Scientist: The target is immunity protein Imm1 from a Chloroflexota bacterium: MKIGEWDTLGRARSILQHQLGELGAAEIAAHVALNADNGRLRVLIATDMGLLDYHYQPAGADPEGPWSLRGEVHRWASVRGLRLQTDAQVEEQGDNVEARWVWRLIAEDPKIDLSAESNASGERSPWALLPLATACIEHAR

The starting antibody Fv is: VH: QITLKESGPTLVKPTQTLTLTCTVSGFSLTDYLVNWIRQPPGKALEWLGVIYNPDLYLYNAAFMSRLTITKDNSKNQVVLTMNNMDPVDTATYYCARMDFTYYGNIFDYWGQGTLVTVSS VL: DIQMTQSPSSLSASVGDRVTITCKASQDIDEGLAWYQQKPGKAPKLLIYDATNRYTGVPDRFSGSGYGTDFTFTISSLQPEDIATYFCQQSDKLPATFGQGTKLEIK

Modelled complex:
């Protein structure tokens, strides 16, 4: 998925797209990770120039206070420990054997631990994660 | 004017599926999140869930096995589906708006609520 | 889940009185607490967010205080239109959890 396809970003979509334009970065894929404990969002953007890692936080009561969207641009050469794990869970249904795939995108710097499953929805669906994950693997070579 | 309105009121029988529609006006579902919250008679409000987009949502663990929330941004609608209804699910059901960008996990506008009765 | 214990469950007071309602969280939630008003037959309204901040258009007789686990909601001078149920909500974690409410009546 790309930034424009993430409705959850709301008004931040145009802000992030403008930021990419100012950087001269070509967007490849974006993933929005959700912290289930507090509902806060993290936005990872794979570009031709690097990996953008943004944390989306509410501005609160003080509009001149802390930043609502904070992040870093990581050069692809600076991304450490990047790997994509691929595992299968095998199940029987009658006479058929079926596999549920689990994908896990992992990096040590920036810290990433994101997973998807073949039947999952939301941020854990393959459609949400794999475009970013494959872009990361291709560019971190 | 910002408004939210739940469909109903609704009477369902045990084991049946509840479907409630929240229709919103005065704001876009691409800019704000809608949550479902219920209040059983004489008890505290219970948060049910929120939808960020079709592929990104959170459900209360107590209900997640039978709960589905969907939205249609062009129709200004958020739909709650709850399977296998039981008499303990009798409650007033609310939809509520969340300005996640500015206020976080608080609800600045609520619907008037709709009574759902589950009985034989 | 974070449990919210609200007291009292009901309260009767006269116009002009100072009214105080308390809410206690089962764990530290920093300032992550909201207060709502629900008048009979009406939708709930947000009054206070982040423990102390009045939402837009809320009269200044309504105030909140607290941090951590113990929170207080105050009406400095009760008005006839303040007949309602008031409830707290922790906004620090999900699921959002609510106090059982305080039914306020005016004599």
């Amino acid at each position: 998925m790309k930034i424009g396809e993430w409705d959850t970003l709301g008004r931040a979509r145009s802000i992030l797209q403008h930021q990419l334009g100012e950087l001269g970065a070509a967007e490849i894929a974006a993933h929005v990770a959700l912290n289930a404990d507090n509902g806060r969002l993290r936005v990872l953007i794979a570009t031709d120039m690097g990996l953008l890692d943004y944390h989306y936080q509410p501005a609160g009561a003080d509009p001149e206070g802390p930043w609502s969207l904070r992040g870093e641009v990581h050069r692809w050469a600076s991304v450490r420990g990047l790997r994509l794990q691929t595992d299968a869970q095998v199940e029987e249904q009658g006479d058929n054997v079926e596999a549920r795939w689990v994908w896990r995108l992992i990096a040590e710097d920036p810290k990433i631990d994101l997973s998807a499953e073949s039947n999952a929805s939301g941020e854990r669906s393959p459609w949400a994660l794999l475009p970013l994950a494959t872009a990361c693997i291709e560019h971190a070579r | 004017q910002i408004t939210l309105k739940e469909s109903g009121p609704t009477l369902v029988k045990p084991t049946q599926t509840l479907t409630l529609t929240c229709t919103v006006s005065g704001f876009s579902l691409t800019d704000y999140l809608v949550n479902w919250i219920r209040q059983p008679p004489g008890k505290a409000l219970e948060w049910l869930g929120v939808i960020y987009n079709p592929d990104l949502y959170l459900y209360n663990a107590a209900f997640m096995s039978r709960l589905t929330i969907t939205k249609d941004n062009s129709k200004n609608q958020v739909v709650l589906t709850m399977n296998n209804m039981d008499p303990v699910d009798t409650a007033t059901y609310y939809c509520a708006r969340m300005d996640f960008t500015y206020y976080g996990n608080i609800f600045d506008y609520w619907g008037q609520g709709t009574l759902v009765t589950v009985s034989s | 889940d974070i449990q919210m214990t609200q007291s009292p469950s009901s309260l009767s007071a006269s116009v002009g009185d100072r009214v105080t309602i308390t809410c206690k969280a089962s764990q530290d939630i920093d300032e992550g607490l909201a207060w709502y008003q629900q008048k009979p037959g009406k939708a709930p309204k947000l009054l206070i967010y982040d423990a102390t901040n009045r939402y837009t258009g809320v009269p200044d007789r309504f105030s909140g205080s607290g941090y951590g686990t113990d929170f207080t909601f105050t009406i400095s001078s009760l008005q006839p239109e303040d007949i309602a149920t008031y409830f707290c909500q922790q906004s620090d974690k999900l699921p959002a959890t609510f106090g059982q409410g305080t039914k306020l009546e005016i004599k």

Where do they meet?

Colleague: The heavy chain covers target Thr8, Arg11, the stretch from Leu34 to Leu41 and the loop around Ala59, while light CDR-L3 meets target Asp37 and Asn38. Numbering is sequential along each chain, not an antibody scheme. Every structure and binding outcome here is a prediction, with no affinity measurement behind it. Each candidate is made from, and compared with, the best design so far, the reference.

Scientist: What does heavy D55L do in CDR-H2?

Colleague: It is expected to hurt. Heavy Asp55 forms backbone hydrogen bonds with target Gly122 and Glu123, whereas the leucine candidate cannot be placed reliably. Leucine could make those bonds too, so they don't explain the loss.

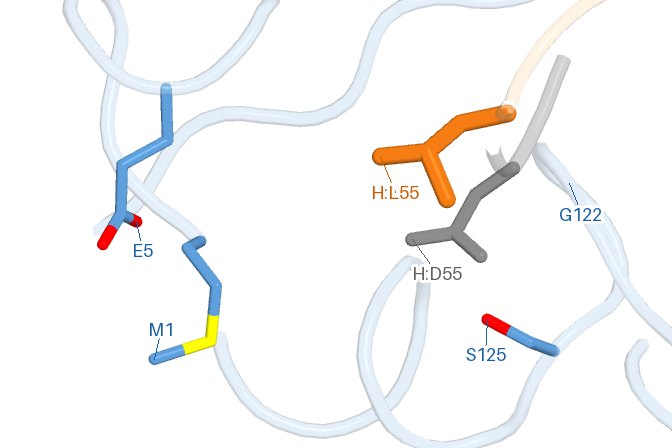
Heavy D55L near target Gly122 and Ser125, with the old side chain gray, the new one orange and target residues blue. In every panel, a dashed line is a polar contact in that particular model; a bond that most other predictions lack is treated as absent in the text.

Scientist: And light L94D, in CDR-L3?

Colleague: Predicted binding is reduced. Light Leu94 rests against target Asn38 and shares a backbone hydrogen bond with target Asp37. The candidate's placement is uncertain, but a new carboxylate beside Asp37 may be repelled.

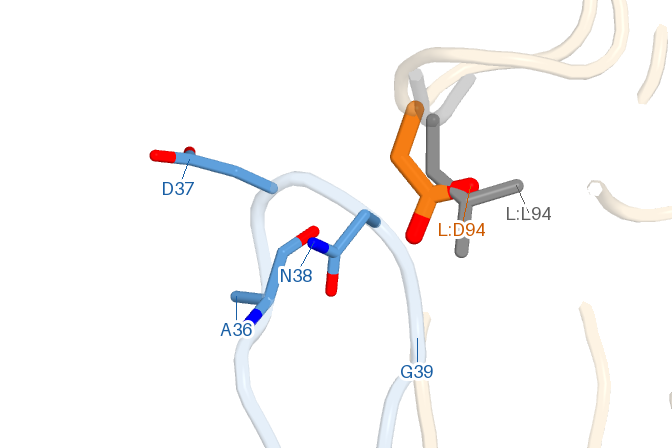
Light L94D overlaid on the reference pose, near target Asp37 and Asn38.

Scientist: How about heavy Y52T, in CDR-H2?

Colleague: That candidate is less likely to bind, by the model. Heavy Tyr52 lies against target Thr8, Leu34 and Leu41 and hydrogen-bonds to the Gly39 backbone. Threonine yields no dependable structure of the complex and is probably too short to span that patch.

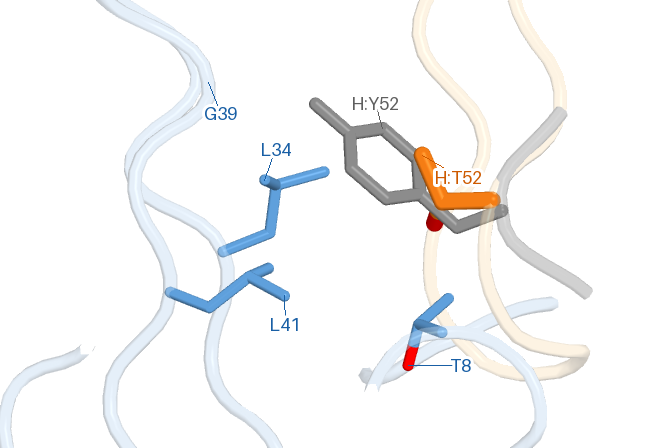
Heavy Y52T overlaid on the reference pose, with target Thr8, Leu34, Gly39 and Leu41.

Scientist: What about heavy Y52D and L56R with light N53I?

Colleague: Together they are expected to hurt. Besides the tyrosine, they replace heavy Leu56, which contacts target Trp6, Thr8, Leu34 and Glu123, and light Asn53 in CDR-L2, which grazes target Ala61. The new contacts are uncertain. Charges may suit this largely hydrophobic patch poorly, but no single mutation can be blamed.

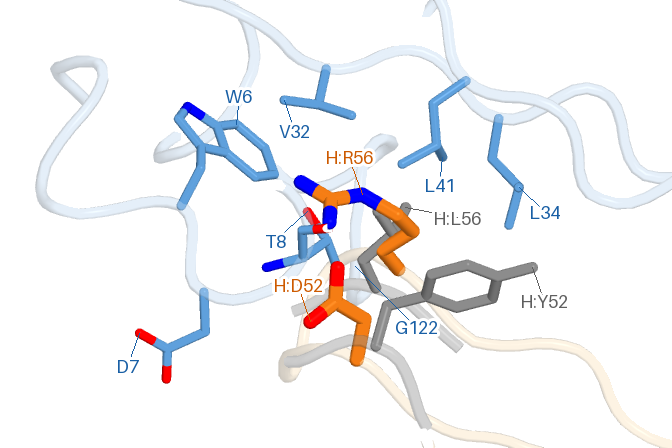
Heavy Y52D and L56R overlaid on the reference pose, near target Trp6, Thr8, Leu34 and Leu41.

Scientist: And heavy Y52Q alone?

Colleague: Predicted binding falls, and the model settles on no clear arrangement. Glutamine can donate a hydrogen bond, but presumably cannot replace the ring against target Leu34 and Leu41.

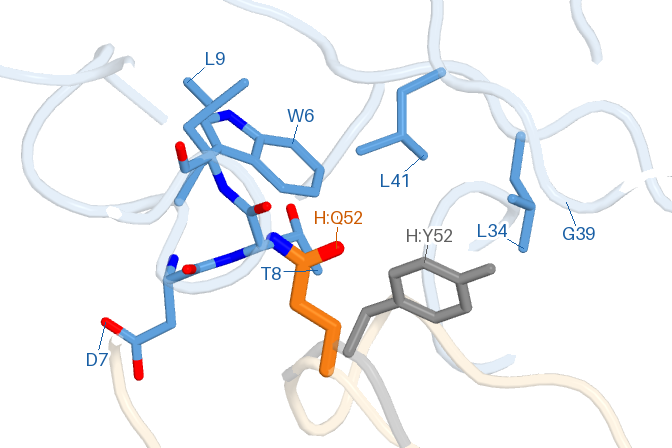
Heavy Y52Q overlaid on the reference pose, near target Leu34, Gly39 and Leu41.

Scientist: What happens with light D92Q, in CDR-L3?

Colleague: Predicted binding is essentially unchanged. Light Asp92 only brushes target Asp37 and Asn38, while glutamine hydrogen-bonds to target Arg40. The added bond brings no evident benefit, so the starting design remains the reference.

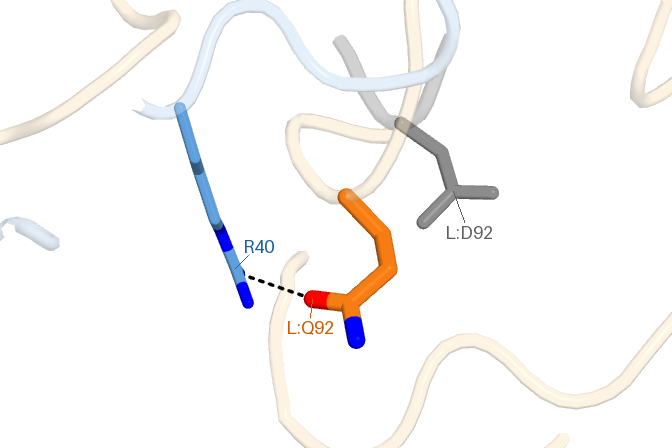
Light D92Q beside target Arg40.

Scientist: What about heavy Y52F?

Colleague: It is expected to hurt. Phenylalanine keeps the ring but lacks the hydroxyl, and the complex becomes uncertain. Taken with threonine and glutamine, this suggests the site needs both the ring and its hydrogen bond to target Gly39.

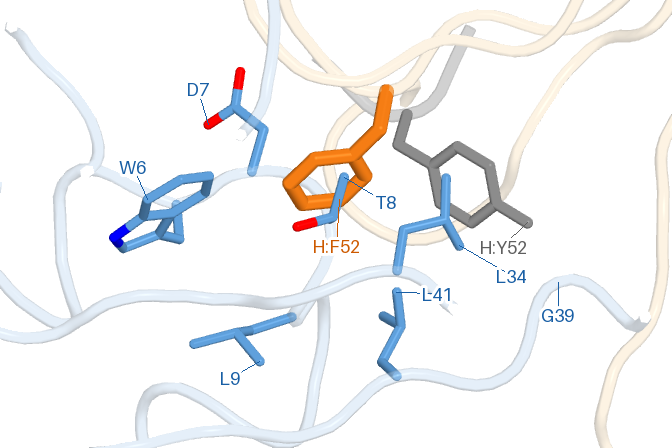
Heavy Y52F overlaid on the reference pose, near target Leu34, Gly39 and Leu41.

Scientist: And next door, heavy N53E?

Colleague: Predicted binding is improved, and this becomes the reference. Heavy Asn53 simply leans on target Thr8. Glutamate reaches Trp6, Asp7 and Thr8 and hydrogen-bonds to the backbone of the latter two. A carboxylate suits the exposed amides at the start of a helix, which may outweigh the like charge of Asp7. Nearby, heavy Thr30 gains target Asp7, heavy Asp55 trades packing with target Gly122 for Arg124, and heavy Leu56 loses target Thr8 and Glu123.

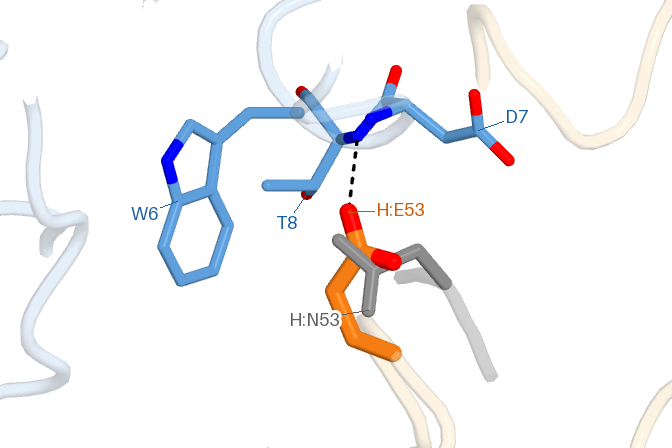
Heavy N53E beside target Trp6, Asp7 and Thr8.

Scientist: What does heavy E53L do from there?

Colleague: The candidate is far less likely to bind, by the model, and has no trustworthy placement. Leucine's side chain cannot accept hydrogen bonds from target Asp7 and Thr8, which supports their importance.

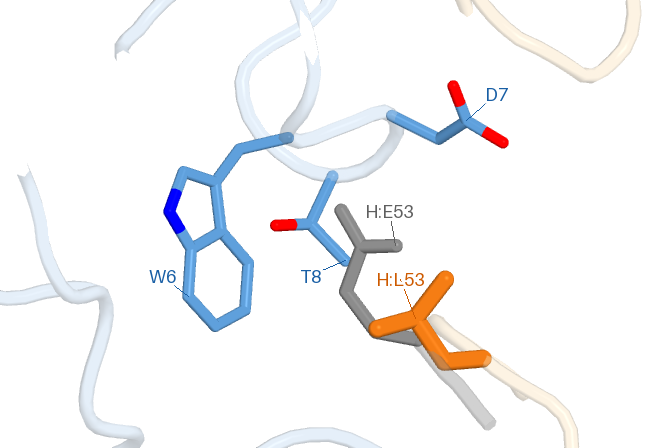
Heavy E53L beside target Trp6, Asp7 and Thr8.

Scientist: How does heavy Y103W fare, in CDR-H3?

Colleague: Predicted binding is reduced. Heavy Tyr103 skims target Pro58, whereas tryptophan lies against target Arg40. Meanwhile heavy Glu53 loses target Trp6, and heavy Asp55 loses its packing with target Arg124, so the larger ring may disturb the fit elsewhere.

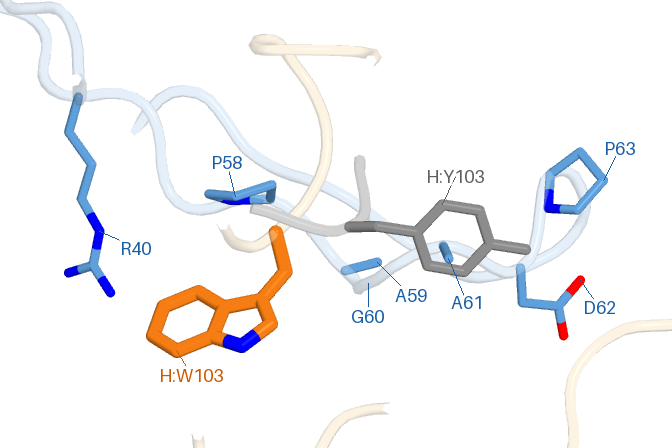
Heavy Y103W with target Arg40 and Pro58 through Pro63.

Scientist: And heavy D108S, also in CDR-H3?

Colleague: It is expected to help, and joins N53E in the reference. Neither side chain touches the target steadily, but the antibody repositions. Heavy Thr30 gains a backbone hydrogen bond with target Gly10, and heavy Asp31 meets target Arg11 and bonds to its backbone. Heavy Phe100 and Thr101 lose target Leu41 and Tyr56, respectively. The benefit seems indirect, perhaps through the loop's shape.

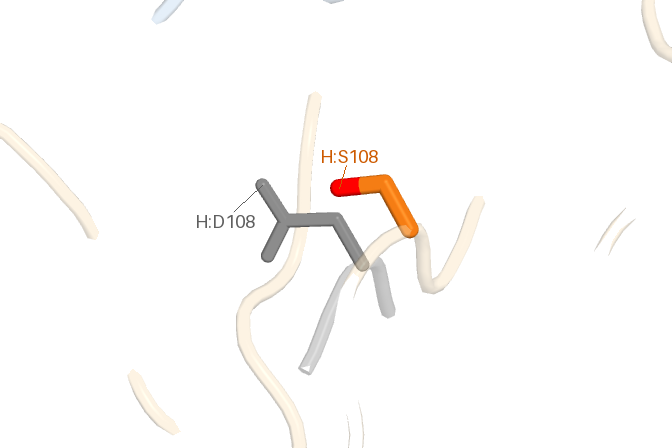
Heavy D108S, with no target residue close enough to draw.

Scientist: What about heavy L56W, in CDR-H2?

Colleague: Predicted binding drops. In this reference heavy Leu56 contacts just target Leu34, and tryptophan adds Thr8, Val32, Ala33 and Arg124. However, heavy Thr30 loses target Asp7 and Gly10, and heavy Glu53 loses its bond to the Asp7 backbone. The bulk appears to displace more useful contacts.

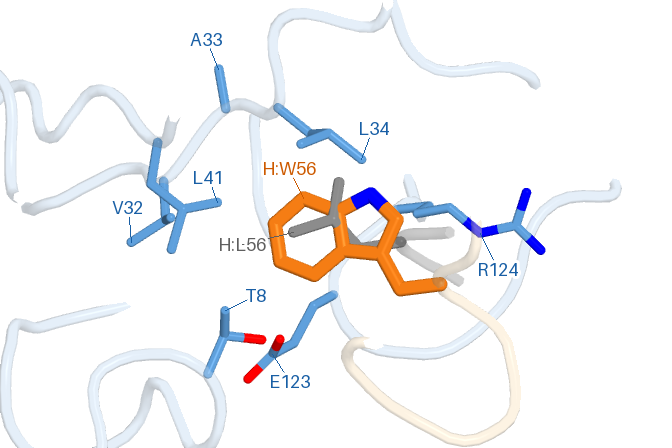
Heavy L56W among target Thr8, Val32, Ala33, Leu34 and Arg124.

Scientist: And heavy L58R, in the same loop?

Colleague: It is expected to hurt badly. Heavy Leu58 sits against target Leu34 and Ala36, and with arginine no reliable complex emerges. That nonpolar surface probably offers little compensation for burying a charge.

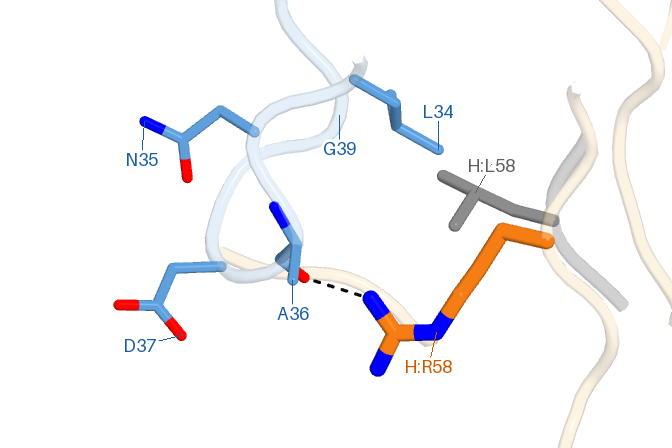
Heavy L58R near target Leu34, Ala36 and Asp37.

Scientist: What of heavy Y52P and L58I with light Y49H?

Colleague: Predicted binding is greatly reduced. Both heavy positions normally contact target Leu34, while light Tyr49, in the framework, grazes target Asp62. The new contacts cannot be assigned. Proline removes the aromatic ring and hydroxyl and constrains the backbone, making it a plausible cause, but its effect isn't isolated.

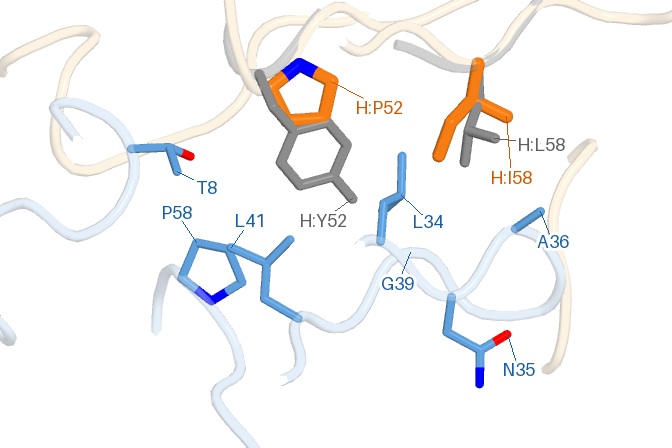
Heavy Y52P and L58I overlaid on the reference pose, near target Leu34, Ala36, Gly39 and Leu41.

Scientist: How about heavy F100P, in CDR-H3?

Colleague: By the model, it is less likely to bind. Heavy Phe100 contacts target Gly39, Arg40, Gln57 and Pro58, with backbone hydrogen bonds to Ala59 and Ala61. Proline touches only Gln57 through Gly60 and makes neither bond, perhaps partly because it has no amide hydrogen. Heavy Thr30 also loses target Asp7 and Gly10.

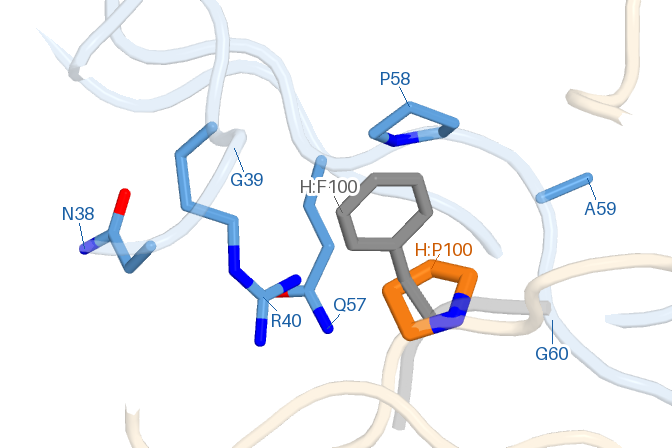
Heavy F100P with target Gly39, Arg40 and Gln57 through Gly60.

Scientist: What about heavy P54Q and N105V with light Y55R?

Colleague: Predicted binding is improved, and all three enter the reference. Heavy position 54, in CDR-H2, has no lasting contact before or after. In CDR-H3, heavy Asn105 hydrogen-bonds to the backbone of target Asn38, a residue valine only brushes. In CDR-L2, light Tyr55 skims target Ala61, whereas arginine rests against Asp62.

Light Tyr49 and Thr56 also engage target Asp62, and heavy Ile106 meets target Ala61. Heavy Glu53 gives up a salt bridge to target Arg124, and heavy Asp55 a hydrogen bond to target Ser125. A positive charge may suit the acidic loop around Asp62, but the credit belongs to the set.

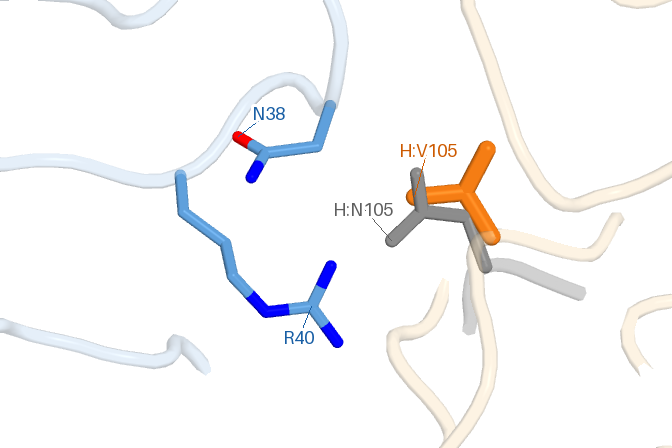
Heavy N105V near target Asn38 and Arg40.

Scientist: And heavy E53I?

Colleague: It is expected to hurt severely. Isoleucine touches target Asp7 and Thr8 but lacks glutamate's hydrogen bonds to their backbone. The antibody shifts, and heavy Tyr32, Asp99 and Phe100 lose target Ala59, Ala61 and Gln57, respectively. Light Tyr49 gains target Pro63 and light Arg55 forms a salt bridge with target Glu64, apparently without making up the loss.

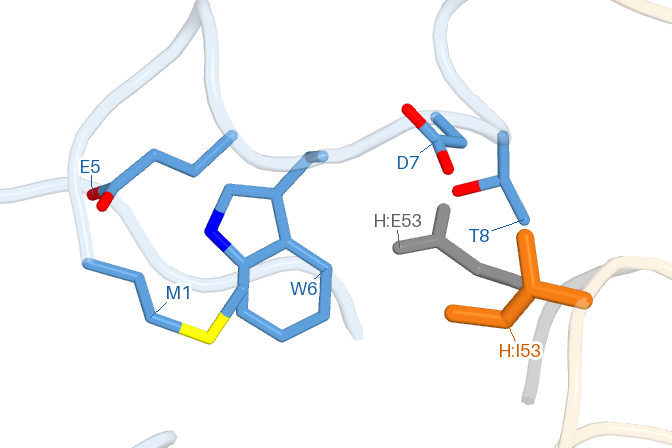
Heavy E53I near target Trp6, Asp7 and Thr8.

Scientist: Which design is best overall?

Colleague: The one carrying heavy N53E, P54Q, N105V and D108S with light Y55R: VH: QITLKESGPTLVKPTQTLTLTCTVSGFSLTDYLVNWIRQPPGKALEWLGVIYEQDLYLYNAAFMSRLTITKDNSKNQVVLTMNNMDPVDTATYYCARMDFTYYGVIFSYWGQGTLVTVSS VL: DIQMTQSPSSLSASVGDRVTITCKASQDIDEGLAWYQQKPGKAPKLLIYDATNRRTGVPDRFSGSGYGTDFTFTISSLQPEDIATYFCQQSDKLPATFGQGTKLEIK

Its predicted binding is greatly improved over the start, with moderate confidence in the modelled interface.

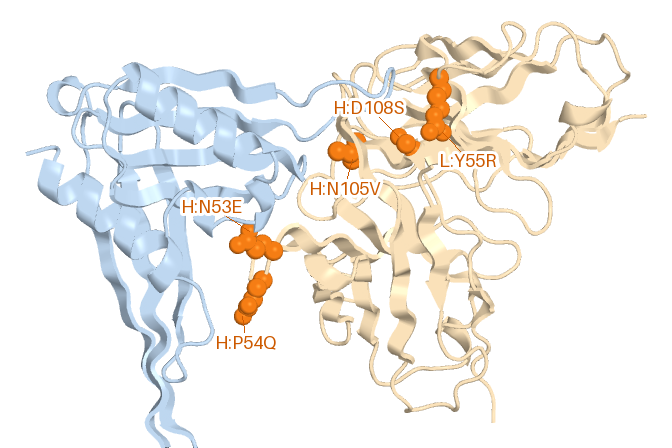
The whole final complex, with the target pale blue, the binder pale orange and side chains that differ from the start as orange spheres.

Scientist: So what does this target want from a binder?

Colleague: The predictions favor glutamate at heavy 53 to accept hydrogen bonds from the backbone of target Asp7 and Thr8, and tyrosine at heavy 52 to cover target Leu34 and Leu41 while bonding to Gly39. They favor leucines at heavy 56 and 58 against target Leu34, and phenylalanine at heavy 100, with its backbone free to bond to target Ala61. Around that core, heavy Thr30 and Asp31 hold target Gly10 and Arg11, and light Tyr49, Arg55 and Thr56 meet target Asp62. Serine is preferred to aspartate at heavy 108, and aspartate to leucine at heavy 55.

They disfavor replacing heavy Tyr52, or putting aliphatic side chains at heavy 53, arginine at heavy 58, proline at heavy 100 or aspartate at light 94. Tryptophan at heavy 56 or 103 also fares worse in the model, gaining local contact while the interface loses it elsewhere.